Interviewer: The target is a fasciclin domain-containing protein from Pseudomonadota.

Target sequence: MIGGQAMLPDRDILENMTSSPMHSTLVAALKDSGVAAALKANGQFTIFAPTNAAMASGTQNKSTLARRMSYLIVPGKYDSQALLRLINEAGGDARLRTAEGGTLVARMNGPTNIVVMDEKGNTADIAIYDVRDKNGIIHVVDRALEPSGAARQVAAN

Starting binder: LTDEEFRRFLELQDEYKRQFQEAFRRALESGSAADAREVEYQILMFRDFSEKVREFMEARRAEAAR

The two are predicted to dock like this:
Amino acid sequence: MIGGQAMLPDRDILENMTSSPMHSTLVAALKDSGVAAALKANGQFTIFAPTNAAMASGTQNKSTLARRMSYLIVPGKYDSQALLRLINEAGGDARLRTAEGGTLVARMNGPTNIVVMDEKGNTADIAIYDVRDKNGIIHVVDRALEPSGAARQVAAN
Amino acid sequence: LTDEEFRRFLELQDEYKRQFQEAFRRALESGSAADAREVEYQILMFRDFSEKVREFMEARRAEAAR
Repeated sequence: MIGGQAMLPDRDILENMTSSPMHSTLVAALKDSGVAAALKANGQFTIFAPTNAAMASGTQNKSTLARRMSYLIVPGKYDSQALLRLINEAGGDARLRTAEGGTLVARMNGPTNIVVMDEKGNTADIAIYDVRDKNGIIHVVDRALEPSGAARQVAAN
Repeated sequence: LTDEEFRRFLELQDEYKRQFQEAFRRALESGSAADAREVEYQILMFRDFSEKVREFMEARRAEAAR
């Protein structure tokens, strides 16, 4: 909800997502993986939160669950205005470092649609921006976002 | 995808975004499962549509880079 009226800004991300009927799968996955504890830590976070439908079409491998959940979380407060500024400053592709360690890329797909691309080539729309929380921002996305499944290459220089 | 179809897609994109925001607000306020399912349905419809816009944009970037 842009403007935050549908969720309470004095509640944290996990509390607000638990109230969302579209995010029951994500909340369960965050708890099952242990990653929910990261959202209770001090600091500000931005979570790219796939809907239940989006989660259903993503990877179901339990052995990677913690990586996949951590990948949805970016330390810092990146509301839509911050994302637009970063996209403009980067010349089209803003890179966001996730809690998993990998990168999400934000770019424009038309004048009003910010999309986020993962390391597997998936592209998700941010369907609902700027759900404000005591400890950050929720952006609702329409696809599961996943880190690379292959070994991550260390930069050679 | 023609330039005219692309322009039409961009116009529909804006309309869908406004509809999502309002529908999501209503679903959270009402607590209604039916309202929540409606929002998810609208988002899925938009996802397929938005993918076509993205494919067109990527094709244009690839052409510009050659």

Designer: All structures here, and all verdicts on whether binding rises, falls or holds, are computed rather than measured.

Interviewer: What is the expected effect of R25Y+R54E on binding?

Designer: Essentially none is expected, so the starting design remains the current lead. On the binder's second helix, R54 hydrogen-bonds through its backbone to target N109 and rests against N109 and T123; glutamate only grazes N109. Binder position 25, on the first helix, is marginal with either side chain.

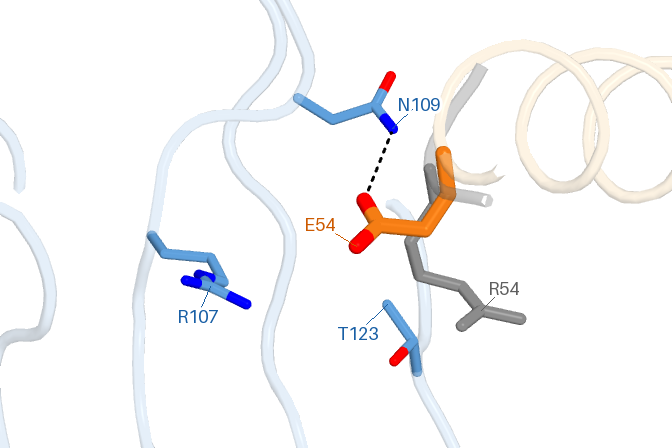
R54E near target R107, N109 and T123, with the old side chain gray, the new one orange and target residues blue. Throughout, dashed lines are the polar contacts of just the one model drawn; the text follows the consensus of the predictions, so the two can differ.

Interviewer: Is D14A+E40P harmful or helpful to the complex?

Designer: Harmful, by prediction, and no reliable pose emerges. Alanine cannot make D14's hydrogen bond to target T112. E40 lies against target M22, and proline there may distort the second helix. Either could be responsible.

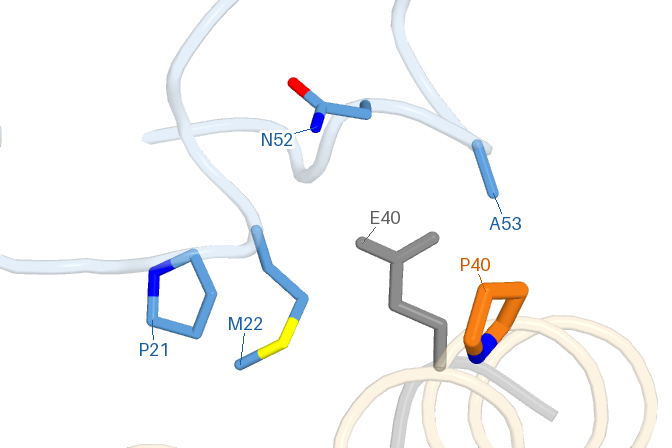
E40P with target P21, M22, N52 and A53.

Interviewer: Which binds more tightly, Q13G+K17L+F20T+E40V or the current lead?

Designer: The current lead, by a wide predicted margin. Q13 hydrogen-bonds to the target's N109 backbone, and K17 to its N113, Y129 and I126 backbone; glycine and leucine side chains cannot. F20 and E40, against target A127 and M22, also shrink. The mutant has no dependable placement to help apportion blame.

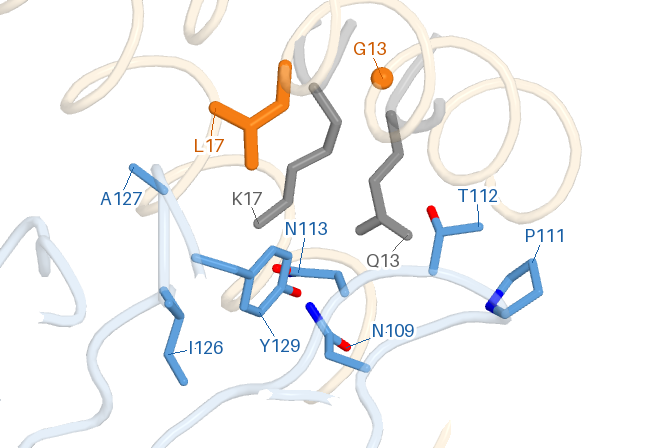
K17L and Q13G overlaid on the earlier pose, near target N109, N113, I126 and Y129.

Interviewer: What should Q21L+F24I do to binding?

Designer: It is expected to diminish binding sharply, leaving the pose uncertain. Q21 touches target I2, while F24 lies against target M22 and I128. Isoleucine is hydrophobic too, but may lack the ring's reach.

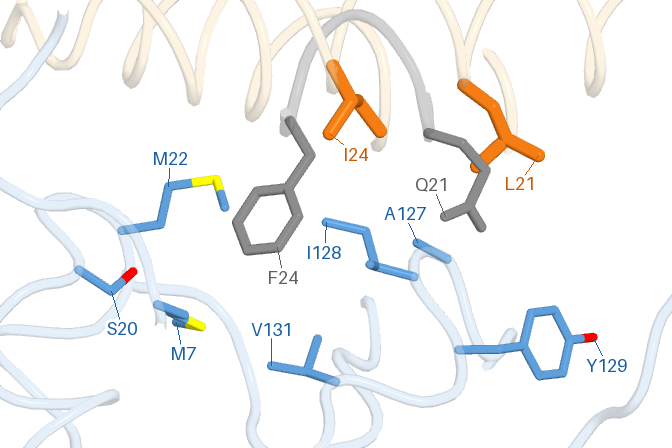
F24I and Q21L near target M7, M22 and I128.

Interviewer: Does Q21K+R25D+R47K+V53I help or harm?

Designer: Neither; it is predicted to be roughly neutral and is not kept. R47 hydrogen-bonds to the target's D142 backbone but sits near the like-charged R143. Lysine instead forms salt bridges with target D125 and D142, with no net gain for the combination. K21 only brushes target I128, D25 has no steady contact, and I53 touches target N109 as valine does.

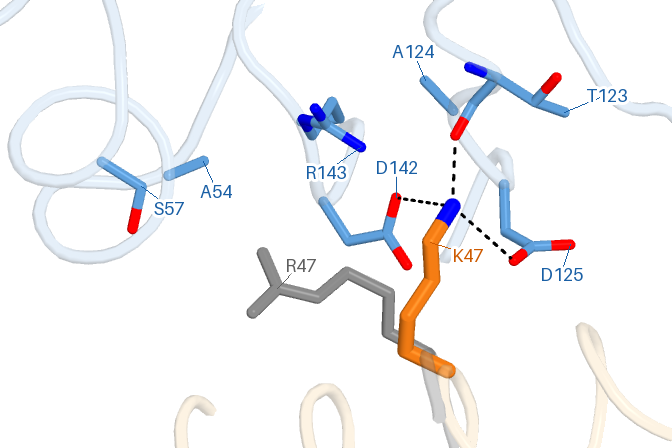
R47K with target T123, D125, D142 and R143.

Interviewer: How does K17H+F24H compare with the current lead?

Designer: The current lead is predicted to bind far more tightly, and the mutant finds no convincing pose. Histidine may be too short for K17's hydrogen bonds, and too polar to replace F24 against target M22 and I128.

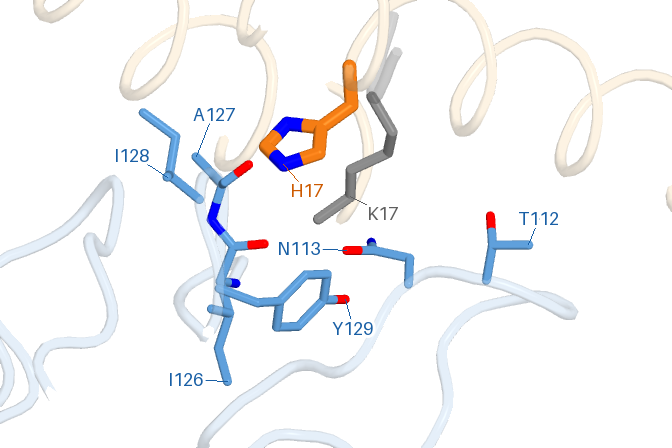
K17H overlaid on the earlier pose, near target N113, I126 and Y129.

Interviewer: What effect is expected from V53I alone?

Designer: No real effect, so valine stays. Both side chains rest against target N109, and the extra carbon finds no new partner. A few contacts elsewhere drop away, including binder K17's bond to target Y129, at no apparent cost.

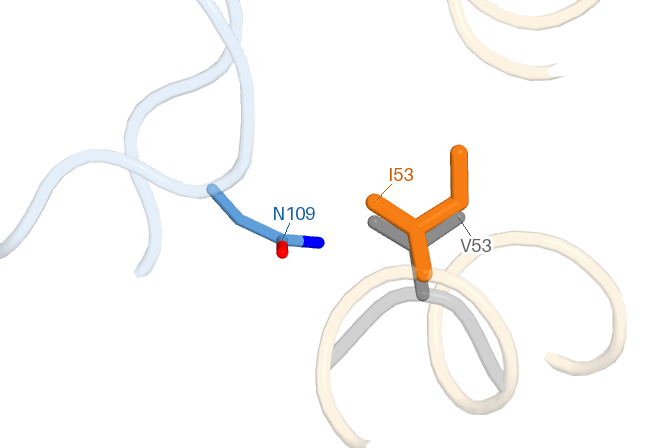
V53I beside target N109.

Interviewer: Is Q13T+S50R helpful or harmful?

Designer: Very harmful in the prediction, with no trustworthy pose. The binder's small S50 hydrogen-bonds to target N109, N113 and D125, where arginine may not fit. Threonine may also fall short of Q13's bond to the N109 backbone.

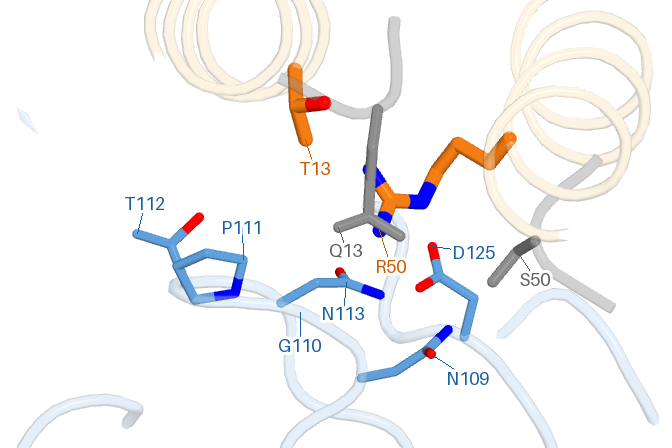
S50R and Q13T with target N109, N113 and D125.

Interviewer: Which binds better, F24L+L28R+E40R+E51Q or the current lead?

Designer: The current lead is predicted to win by far, and the mutant's placement is unresolved. The binder loses the F24 ring, puts charge where L28 meets target A6, M7 and S20, reverses E40's charge beside target M22, and gives up E51's salt bridge to target R143. Their effects cannot be separated.

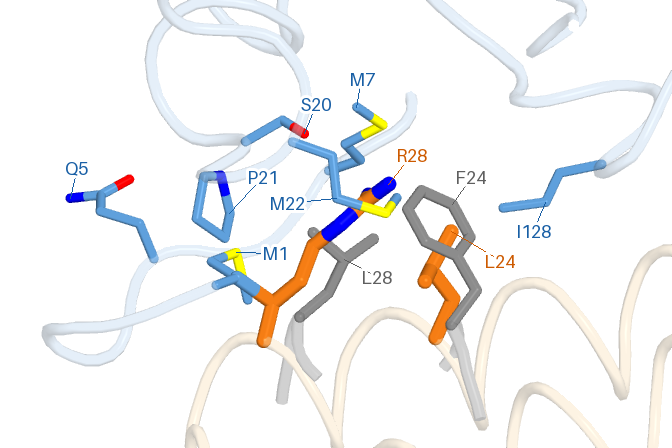
L28R and F24L near target M7, S20, M22 and I128.

Interviewer: What is expected from K17L by itself?

Designer: Much weaker predicted binding, without a settled pose. This mutation alone is enough for a large loss, probably because leucine offers no hydrogen bonds to the polar groups around target N113 and the I126 backbone.

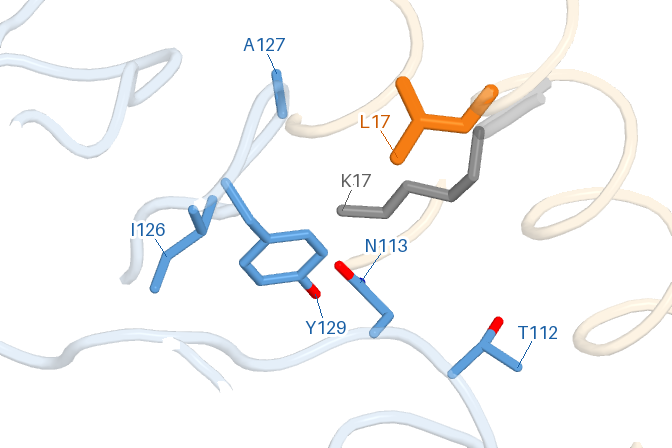
K17L overlaid on the earlier pose, near target T112, N113, I126 and Y129.

Interviewer: Does F20N harm or help?

Designer: It is predicted to help, and becomes the current lead. Where phenylalanine rests against target A127, asparagine hydrogen-bonds to that residue's backbone, plausibly satisfying an exposed polar group. Binder Q13 gains a bond to target N113, and K17 trades its bonds to target I126 and Y129 for the T112 backbone.

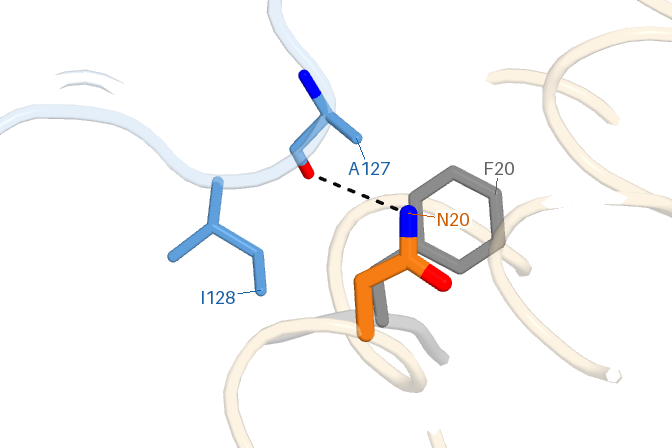
F20N with target A127 and I128.

Interviewer: Which binds more tightly, E29G or the current lead?

Designer: Neither; they look equivalent in the prediction, so E29 stays. It has no steady target contact, and glycine merely skims target G3, suggesting that little depends on this side chain.

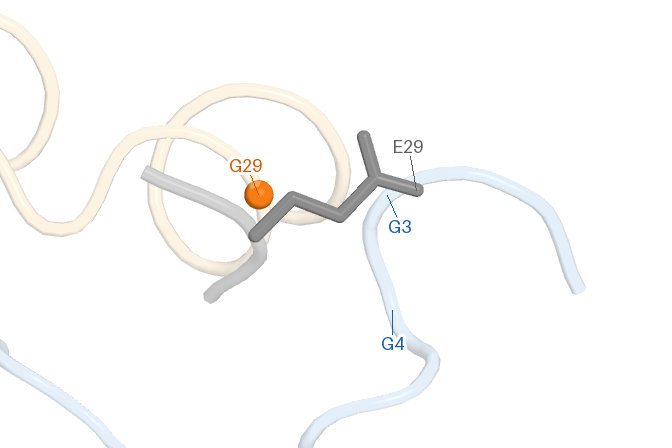
E29G near target G3 and G4.

Interviewer: What is the expected effect of N20D+R54L?

Designer: It is expected to diminish binding. Aspartate lacks asparagine's donor group, which may explain the lost bond to the target's A127 backbone. Leucine still touches target N109, but drops the salt bridge to target D125 that R54 makes in the current lead. Either loss could matter.

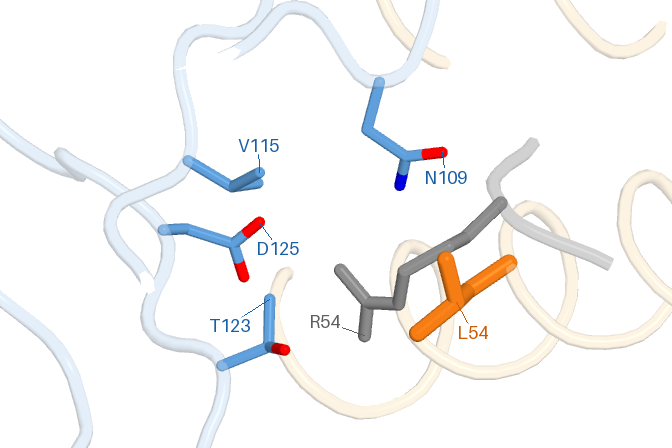
R54L with target N109, T123 and D125.

Interviewer: Is K17Y+N20Q+A27G+A36Q harmful or helpful?

Designer: Harmful, as modelled. Y17 swaps lysine's bond to the target's T112 backbone for the I126 backbone, and lies against N113, A127 and Y129. Q20 keeps the bond to target A127, Q36 still meets target P21, and G27 loses a faint touch there. These contacts don't clearly explain the decline, though binder Q13 loses its hold on target N113.

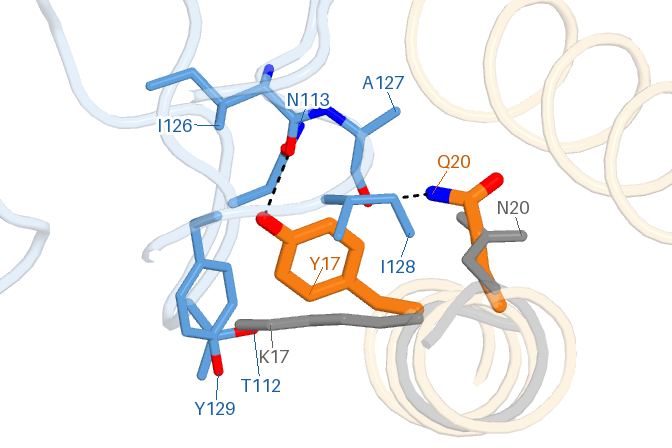
K17Y and N20Q with target N113, I126, A127 and Y129.

Interviewer: How does Q21K+V39A compare with the current lead?

Designer: The mutant is predicted to bind more tightly, so both mutations carry forward. Position 21 loosens its contact with target I128, while A39 still touches target M22. Binder F24 gains contact with target H23, E40 with M22, and R47 with R143. The smaller alanine may let the helices settle closer, but neither mutation can claim sole credit.

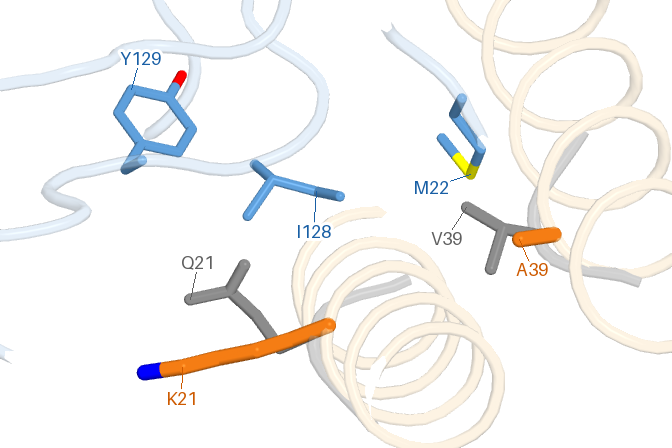
Q21K and V39A near target M22, I128 and Y129.

Interviewer: What should F6Y+N20F+A36I+M57K do?

Designer: It is expected to enhance binding, and becomes the current lead. The restored F20 gives up the backbone bond but now lies against target A127, I128 and V140. K57 hydrogen-bonds to the target's M108 backbone, where methionine only skimmed N109 and G110. I36 keeps the contact with target P21, and Y6 grazes target G110. The best residue at position 20 may depend on its surroundings, though no mutation is isolated here.

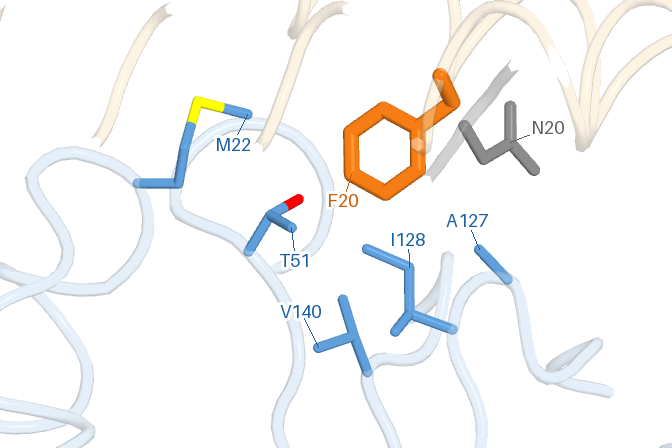
N20F with target M22, A127, I128 and V140.

Interviewer: Does L10I+F20N+E40F+R54E help or harm?

Designer: It is predicted to harm greatly, and no credible pose remains. Asparagine removes the F20 ring from its hydrophobic patch, while F40 may crowd target M22 and A53. L10 and R54, against target P111 and T123, change too. F20N helped earlier, so the cause could be its new context or the accompanying mutations.

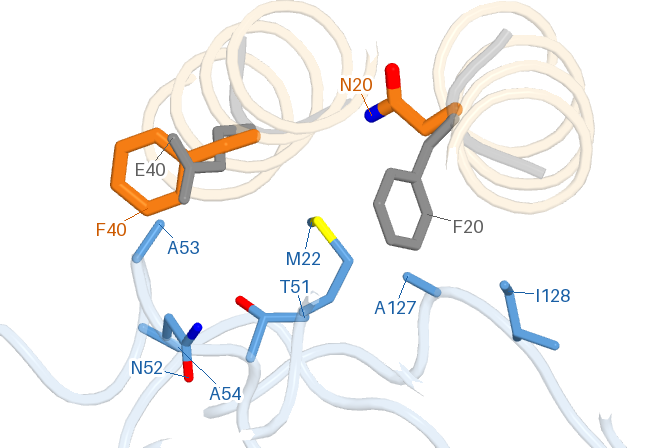
E40F and F20N overlaid on the earlier pose, near target M22, A53, A127 and I128.

Interviewer: Which binds more tightly, F46R or the current lead?

Designer: The current lead, by a large predicted margin. F46 covers target D125, I126, A127 and D142. Arginine gains a salt bridge to D125 and a hydrogen bond to target N113, but leaves the rest uncovered, and binder F20 loses target V140. The new polar bonds apparently cannot replace the ring's packing.

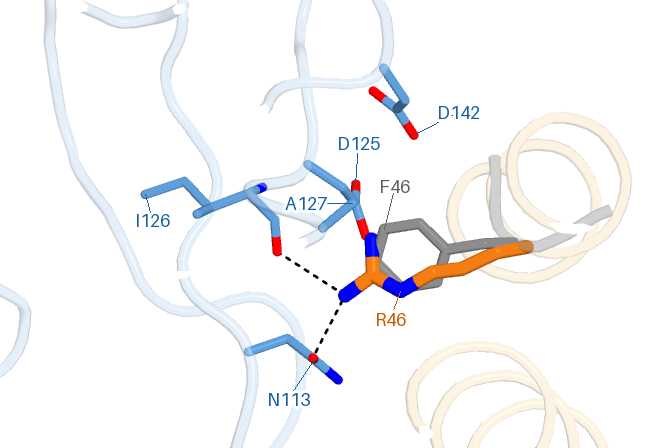
F46R with target N113, D125, I126, A127 and D142.

Interviewer: What is the expected effect of L28I?

Designer: About none, so leucine stays. Isoleucine exchanges contact with target S20 for A6, M7 and P21, while binder S50 loses its bond to target D125. The changes may simply balance.

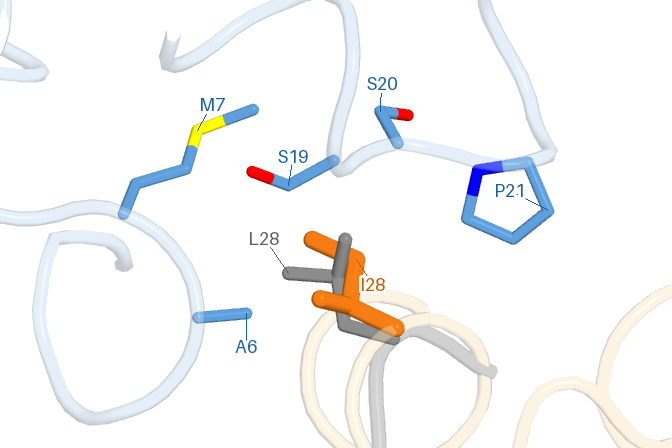
L28I with target A6, M7, S20 and P21.

Interviewer: Which design is best overall?

Designer: The current lead, which differs from the start by F6Y+Q21K+A36I+V39A+M57K. It has a confidently modelled interface and is predicted to bind far better.

Its sequence is: LTDEEYRRFLELQDEYKRQFKEAFRRALESGSAADIREAEYQILMFRDFSEKVREFKEARRAEAAR

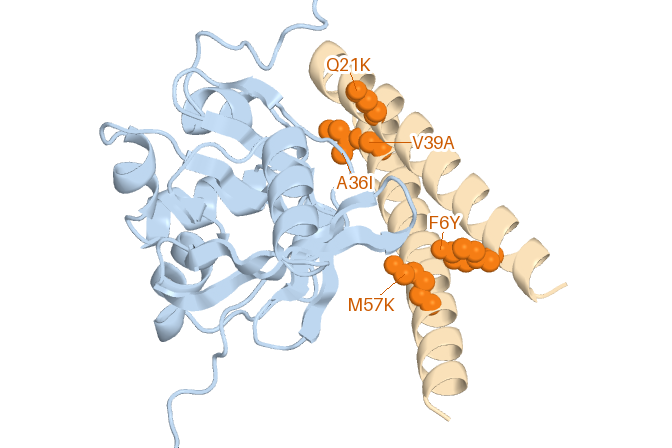
The final complex, with the target pale blue, the binder pale orange and side chains that differ from the start as orange spheres.

Interviewer: What does this target want from a binder?

Designer: The predictions favor hydrophobic packing flanked by hydrogen bonds. Single mutations make the strongest case for binder K17, a long donor near target N113, and F46, a ring over target D125 to A127. F24 against target M22 and I128 also looks important, though it only changes in combinations. Position 20 can use asparagine against the target's A127 backbone or, in the final setting, phenylalanine reaching I128 and V140.

The favored design also keeps polar Q13 and D14 near target N113 and a small S50 near N109 and D125, with A39 beside target M22 and K57 reaching the M108 backbone. Binder positions 28 and 53 tolerate isoleucine, and 29 glycine. The predictions argue against leucine at 17 and arginine at 46 and, less certainly, against replacing F24, enlarging S50 or putting proline at 40.